# Mutating a minibinder against an Acinetobacter surface-adhesin E family protein

## The starting interface

The starting design is a 79-residue minibinder modelled against a surface-adhesin E family protein from the Acinetobacter calcoaceticus/baumannii complex. All structures and outcomes here are computed, and none is measured.

Target sequence: MKILIFIASVLFSSWAFPADNWLQITNTTKSIFSFDPDNIDNVTYQGKSYIKTWIREEELNQAKGQEGKLNGNKTMILYYFDCANKQLAIKSATKYRNGEPVKGNSINLNYLKFNDVIPDTVADDFLTYSCAGR

Starting binder sequence: NSSVINPPISFVAQYDKNGDVIVTIDNTIIKAPADISKEELKELIREAVEEALEEHGEEFDEELFFDILFLLLGRDDDD

Structure prediction before any mutation:
């Protein structure tokens, strides 16, 4: 008696590792903005608690026939959020062109200054997603 | 390609959902249309930047400030 083993080839869904954990928050006509929910940290600075979040900005191609495609420019932006007071500071930004770092600046932590998050901006969405459940 | 800086003023560059530019310099908020040129944006915000630098009594390279601002806006290589 032969046992027929039915091979279910239905699970082509990749359990690919590592997965891209970057989730799109919002967009403008020029860029897509994403964050990594596994890379949000609580930090204490000068006796106050903040949320530290990396935002990935990916530029959209503006050429006709290329709509919705990325142009190879990416900026990684490190935000600090004061969730209680709805304020932000930008700690650093680094621009990549086709995967190569081309320019970057970081503000010395002792000079970091917070501004109010302006309603209905992309940064308002960054605050909402970064501070959720915090 | 990267540097650590000590700016004496608070600044943020943001976009609204229409792509219009919002720049905050200390307590001054300036909104500009999405298609503003780099030179027009510099001129629009220059007085606010210079006043803020003067109030803090520190020298800071104004061109370095604009370089950072345009990096945050994704316009560091535009005209």
């Amino acid at each position: 008696m032969k046992i027929l083993i039915f091979i279910a080839s239905v699970l082509f869904s990749s359990w690919a590792f590592p997965a891209d954990n970057w989730l799109q928050i919002t967009n403008t006509t020029k860029s897509i903005f994403s964050f990594d929910p596994d890379n949000i940290d609580n930090v204490t600075y000068q006796g106050k608690s903040y949320i530290k979040t990396w935002i990935r900005e990916e530029e959209l191609n503006q050429a006709k026939g290329q709509e919705g495609k990325l142009n190879g420019n990416k900026t990684m932006i490190l935000y600090y959020f004061d969730c209680a007071n709805k304020q932000l500071a930008i700690k650093s930004a680094t621009k990549y062109r086709n995967g190569e770092p081309v320019k970057g600046n970081s503000i010395n932590l002792n000079y970091l200054k917070f501004n109010d998050v302006i309603p209905d901006t992309v940064a308002d969405d960054f605050l909402t997603y970064s501070c959720a459940g915090r | 390609n990267s540097s650590v800086i000590n700016p004496p003023i608070s600044f943020v560059a943001q976009y609204d959902k229409n792509g219009d530019v919002i720049v905050t310099i200390d307590n001054t908020i300036i909104k500009a249309p999405a298609d503003i040129s780099k030179e027009e944006l510099k001129e629009l915000i220059r007085e606010a930047v210079e006043e803020a630098l003067e109030e803090h009594g520190e020298e800071f390279d104004e061109e370095l400030f604009f370089d950072i601002l345009f990096l945050l806006l994704g316009r560091d290589d535009d005209d």

The binder's first strand pairs with a target strand, with Ser3 and Ile5 making backbone hydrogen bonds along the target's Gly104, Ser106 and Asn108. The binder's Ser10 to Lys17 then run across the target's Lys113, Asn115 and Leu88 to a helix bearing Val122 and Asp125. The binder's second helix rests on the target's sheet around Ile90 and Ala93, and its acidic tail meets the target's Lys95 and Arg97.

Each variant is made from the current lead, meaning the best design so far, and compared with it.

## The binder's strands and connecting loops

When K31I is introduced into the starting design, predicted binding declines. The binder's Lys31, in its fourth strand, has no steady target contact, yet the variant cannot be placed on the target with confidence. The contacts do not explain the loss.

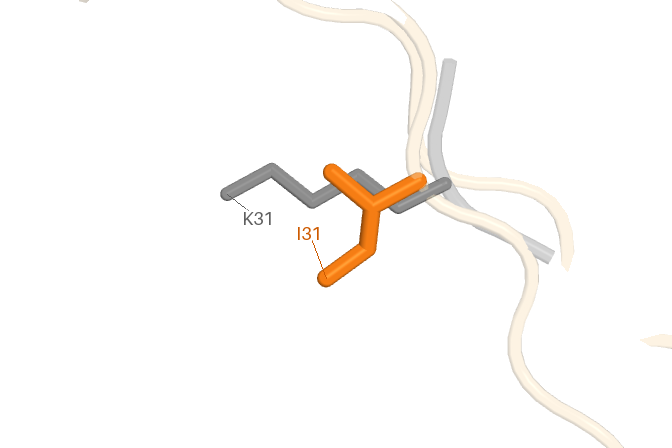
K31I with no target residue near enough to draw; in the close-ups, the old side chain is gray, the new one orange and target residues blue. In every panel, a dashed line is a polar contact in that particular model; the text counts only contacts that most of the models share.

With S3E, the modelled interaction is essentially undisturbed. Glutamate loses the serine's hydrogen bond to the target's Asn105 but keeps the backbone bonds to Gly104 and Ser106. This strand position appears to work mainly through its backbone. Without a gain, Ser3 stays.

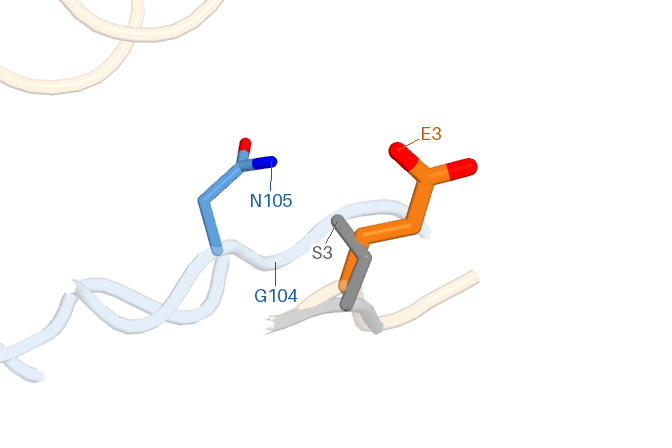
S3E beside the target's Gly104 and Asn105.

For I9G, the prediction is that binding worsens. The binder's Ile9, a loop residue, only grazes the target's Lys113, but the glycine variant has no reliable docked position. So small a contact hardly accounts for this; glycine may instead make the loop too flexible.

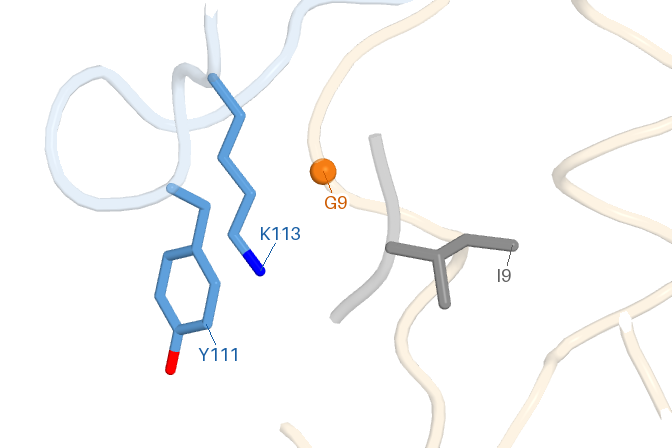
I9G overlaid on the earlier design's pose, with the target's Tyr111 and Lys113.

Incorporating V12L is expected to leave affinity about the same. In the binder's second strand, valine lies against the target's Leu88 and Asn115, while leucine lies against Leu88 and Ile90. Elsewhere, the binder's Asn6 loses its hydrogen bond to the target's Asn108. The site seems to accommodate a larger aliphatic group without rewarding it, and Val12 is retained.

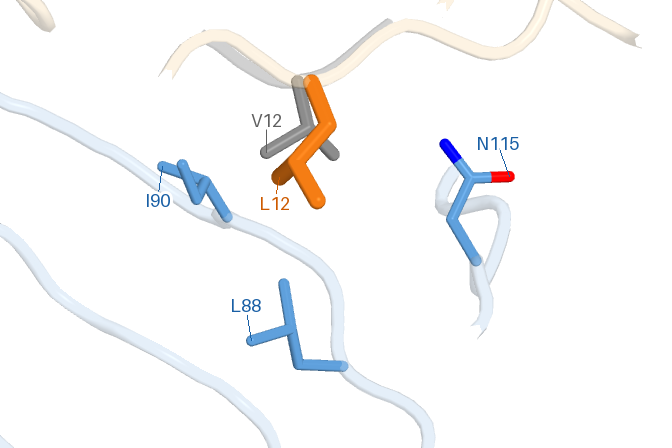
V12L among the target's Leu88, Ile90 and Asn115.

The binder with I5V+N6K+P7I+Y15P is a stronger predicted hit than the current lead. Its Pro15 keeps the tyrosine's backbone bond to the target's Val122 and adds packing against that residue. Ile7 takes over the proline's contact with the target's Ile107, and Lys6 stays against Tyr111 but lacks the hydrogen bond to Asn108.

Strand pairing loosens in this model: the binder's Val5 merely brushes the target's Tyr111, and backbone bonds to Gly104 disappear. Meanwhile, the binder's Phe11 gains contact with the target's Ile107. This comparison cannot credit any single mutation, and all four are carried forward.

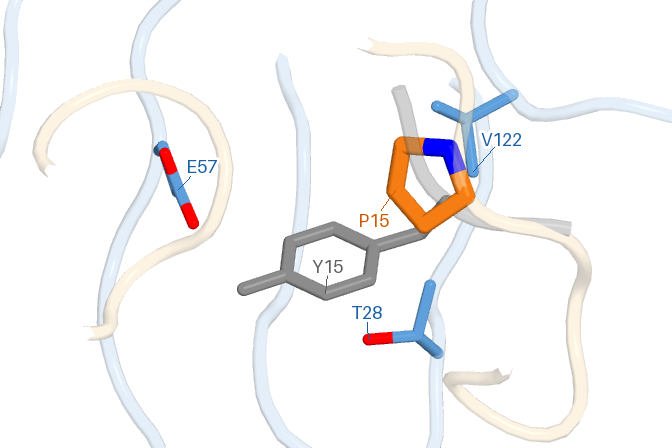
Y15P with the target's Thr28, Glu57 and Val122.

## The second helix and the loop around position 34

In the computational screen, F66E is predicted to strengthen binding greatly. Neither side chain at this position in the binder's second helix makes steady contact with the target, so the effect appears indirect. The binder's Phe70 gains packing on the target's Ala93, Val12 reaches Ile90, and Phe11 forms a backbone hydrogen bond to Asn115. Some contacts are lost, including a salt bridge from the binder's Asp67 to the target's Lys103. Exchanging a large hydrophobic group for a charged one may let the helix settle differently. F66E joins the current lead.

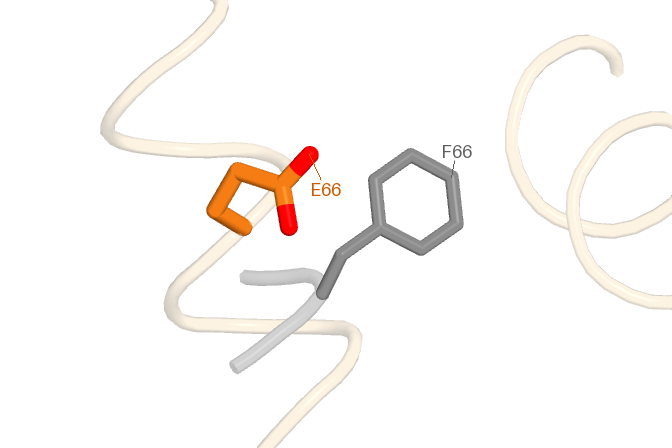
F66E with the old binder overlaid on the new pose and no target residue near enough to draw.

When F70H is introduced, modelled binding declines. The binder's Phe70 spreads across the target's Ala93, Lys95 and Lys103 to Asn105, whereas histidine touches only Lys103. The smaller, more polar ring is probably a poorer cover for a surface of backbone, alanine and lysine methylene groups. Phe70 stays.

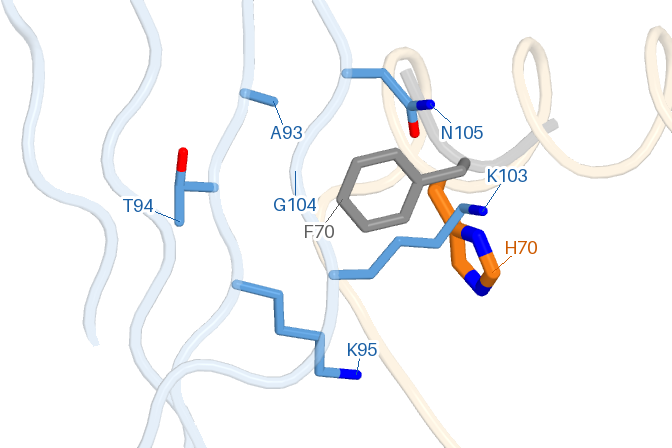
F70H over the target's Ala93 to Lys95 and Lys103 to Asn105.

Due to A34Y, the predicted interaction is severely undermined. The binder's loop keeps its backbone hydrogen bond to the target's Lys30, and tyrosine even adds packing on that lysine. The contacts leave the loss unexplained, although a bulky ring might strain the loop. Ala34 is kept.

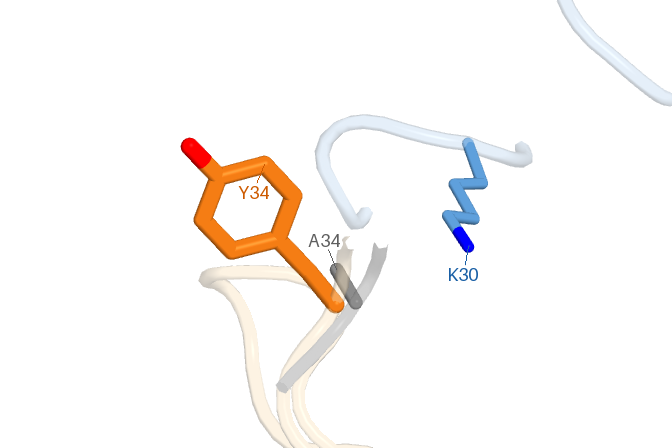
A34Y next to the target's Lys30.

## The central segment and its flanks

For V12T, computed binding holds. Threonine resembles valine in shape and stays against the target's Leu88 and Asn115, giving up Ile90 while gaining hydrogen bonds to Asn115. Together with the leucine variant, this suggests a site on a boundary between nonpolar and polar surface, where either kind of contact serves. Val12 remains.

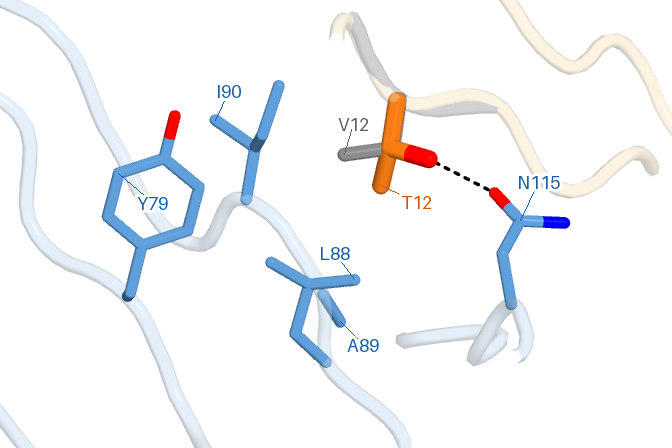
V12T with the target's Tyr79, Leu88, Ala89, Ile90 and Asn115.

Incorporating D16E is not expected to alter affinity appreciably. Both acids in this binder loop only skim the target's Thr28, Asp120 and Thr121, and glutamate drops a faint contact with Val122. An extra methylene seems to matter little at so loose a site, and the mutation is not adopted.

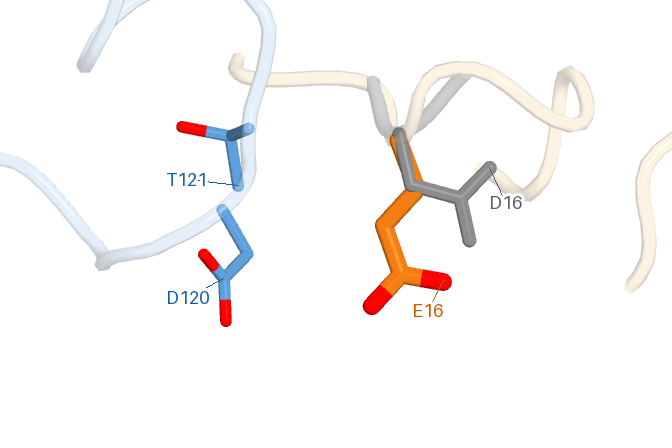
D16E near the target's Asp120 and Thr121.

The binder with K17E is a weaker predicted hit than the current lead. Its salt bridge to the target's Asp125 disappears, and the glutamate makes only a backbone bond to Thr29. The binder's Val12 and Thr24 also lose packing on the target's Ile90 and Asn115, respectively. Losing the positive partner for Asp125 is the likely cause, and Lys17 stays.

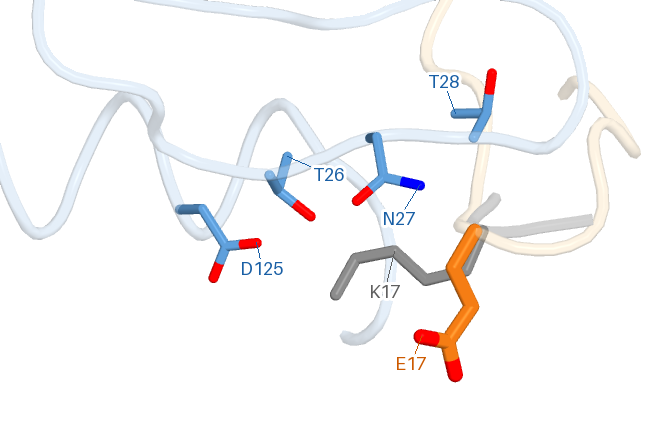
K17E with the target's Thr26, Asn27, Thr28 and Asp125.

K6M is predicted to leave binding about unchanged. Methionine lies on the target's Tyr111 as lysine does, and the binder's Val5 picks up contact with the target's Ile107. The tyrosine ring probably uses the lysine's hydrocarbon stem more than its charge. Lys6 is retained.

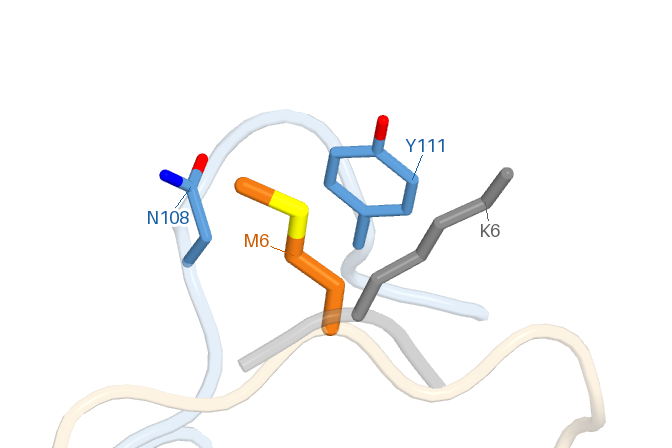
K6M beside the target's Asn108 and Tyr111.

When S10D is introduced, predicted binding falls sharply. Aspartate forms a salt bridge with the target's Lys113 but loses the serine's hydrogen bond to Asn115. The binder's Val12 also slips off the target's Ile90, and Thr24 off Asn115. An exposed ion pair seems poor compensation for a small hydroxyl group that helps position this loop. Ser10 is kept.

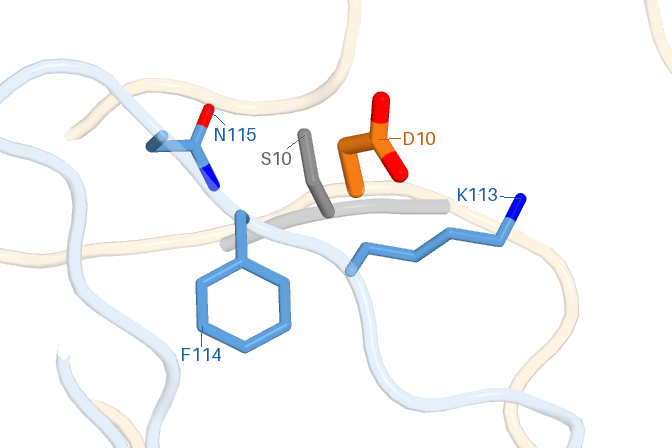
S10D with the target's Lys113, Phe114 and Asn115.

Due to K6I+Q14L+D35Q+F70Q, the modelled interaction is heavily undermined, and no dependable placement on the target emerges. In the current lead, the binder's Gln14 hydrogen-bonds to the target's Thr121 and the backbone of Asp116 and Ile118, while nestling against Val117 and Ala123. A leucine side chain cannot form those bonds.

The variant also removes the binder's Phe70 ring, where histidine already fares worse. Lys6 contacts only the target's Tyr111, and the binder's Asp35 has no steady partner. Positions 14 and 70 are the plausible culprits, but their effects cannot be separated, and none of the mutations is kept.

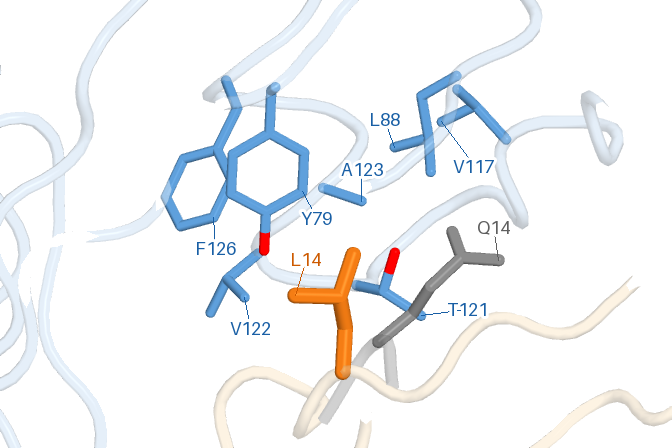
Q14L among the target's Tyr79, Leu88, Val117, Thr121, Val122, Ala123 and Phe126.

For P15S, the prediction is that binding worsens. Serine preserves the backbone bond to the target's Val122 but loses the packing against it. Since tyrosine also lacks that packing, proline's compact ring appears well suited here, and it may stiffen the binder's loop too. Pro15 stays.

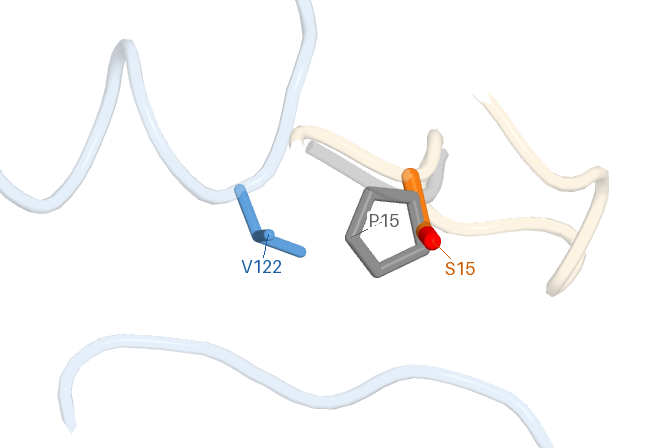
P15S beside the target's Val122.

Incorporating I9Q+D16M+K17T+D26E is expected to reduce affinity greatly. The binder's Thr17, like glutamate before it, bonds to the backbone of the target's Thr29 and offers no salt bridge to Asp125. Glu26 loses the aspartate's backbone hydrogen bond to the target's Asn115, Gln9 loses the light touch on Lys113, and Met16 remains peripheral. The binder's Ile7 and Thr24 also leave the target's Ile107 and Asn115, respectively. The missing salt bridge probably contributes, though no mutation is isolated, and the set is discarded.

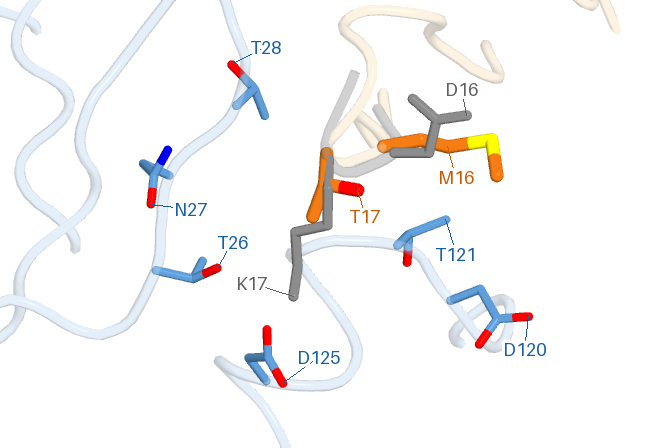
K17T+D16M with the target's Thr26, Asn27, Thr28, Asp120, Thr121 and Asp125.

## The N- and C-terminal loops

The binder with R75W is a stronger predicted hit than the current lead. Its Arg75 sits close to the target's Lys30, another positive charge, whereas tryptophan makes no steady target contact. Relief of repulsion is therefore a likelier explanation than aromatic packing. The binder's Ser2 and Val5 also gain contacts with the target's Gly104 and Ile107, respectively. R75W is carried forward.

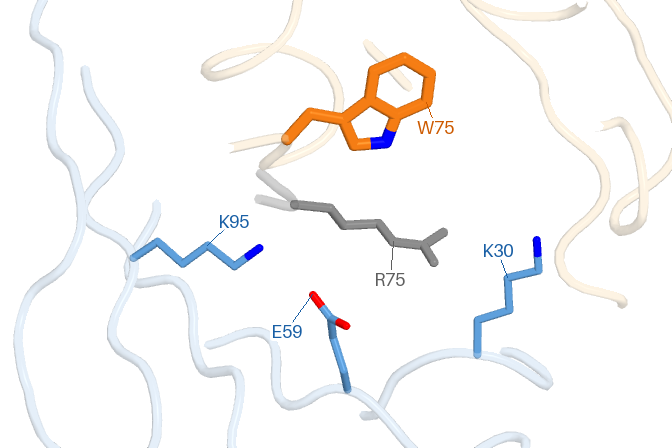
R75W with the target's Lys30, Glu59 and Lys95.

In the screen, N1L is predicted to leave binding much as it is. The binder's first residue trades a backbone bond with the target's Gly104 for packing on Pro101, and the binder's Asp26 loses its bond to the target's Asn115. These changes appear to balance, and Asn1 stays.

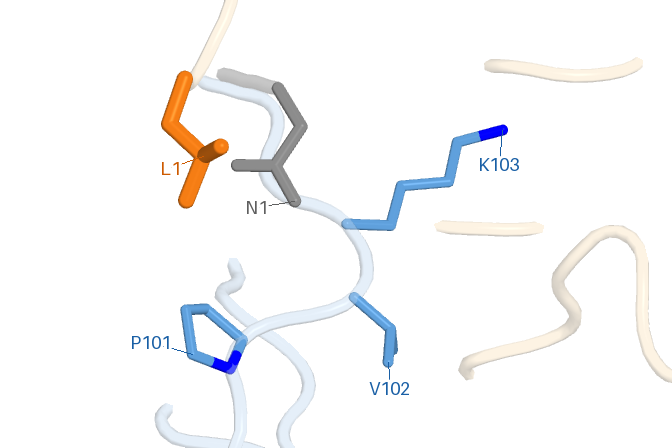
N1L near the target's Pro101, Val102 and Lys103.

## The resulting interface

The best design overall carries I5V+N6K+P7I+Y15P+F66E+R75W. It is predicted to bind far better than the starting design, with a confidently modelled interface in which Val5 again pairs with the target's Ser106 and Asn108.

Final binder sequence: NSSVVKIPISFVAQPDKNGDVIVTIDNTIIKAPADISKEELKELIREAVEEALEEHGEEFDEELFEDILFLLLGWDDDD

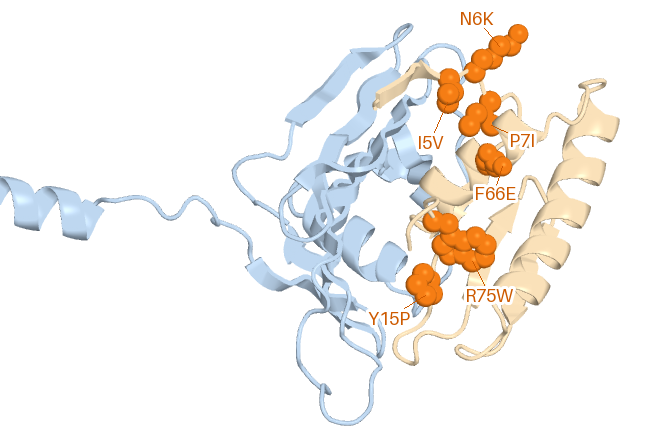
The final complex, with the target pale blue, the binder pale orange and side chains that differ from the start as orange spheres.

The predictions favor a binder that pairs a strand with the target's Gly104 to Asn108 and covers Ile107 with nonpolar side chains. At its center, they favor a small hydroxyl at binder position 10 for the target's Asn115, proline at 15 against Val122, and lysine at 17 opposite Asp125. Gln14 appears to be a polar anchor for the target's Asp116 to Thr121, although it is never varied alone. On the helix, phenylalanine suits position 70 over the target's Ala93 and Gly104, and glutamate is preferred to phenylalanine at 66. The acidic tail complements the target's Lys95 and Arg97 but is untested.

Binder positions 1, 3, 6, 12 and 16 tolerate the single substitutions tried. The predictions disfavor a positive charge at 75 near the target's Lys30, acids at 10 or 17, a bulky ring at 34, glycine at 9 and isoleucine at 31. An added contact does not guarantee better predicted binding, and residues that never steadily touch the target can still matter.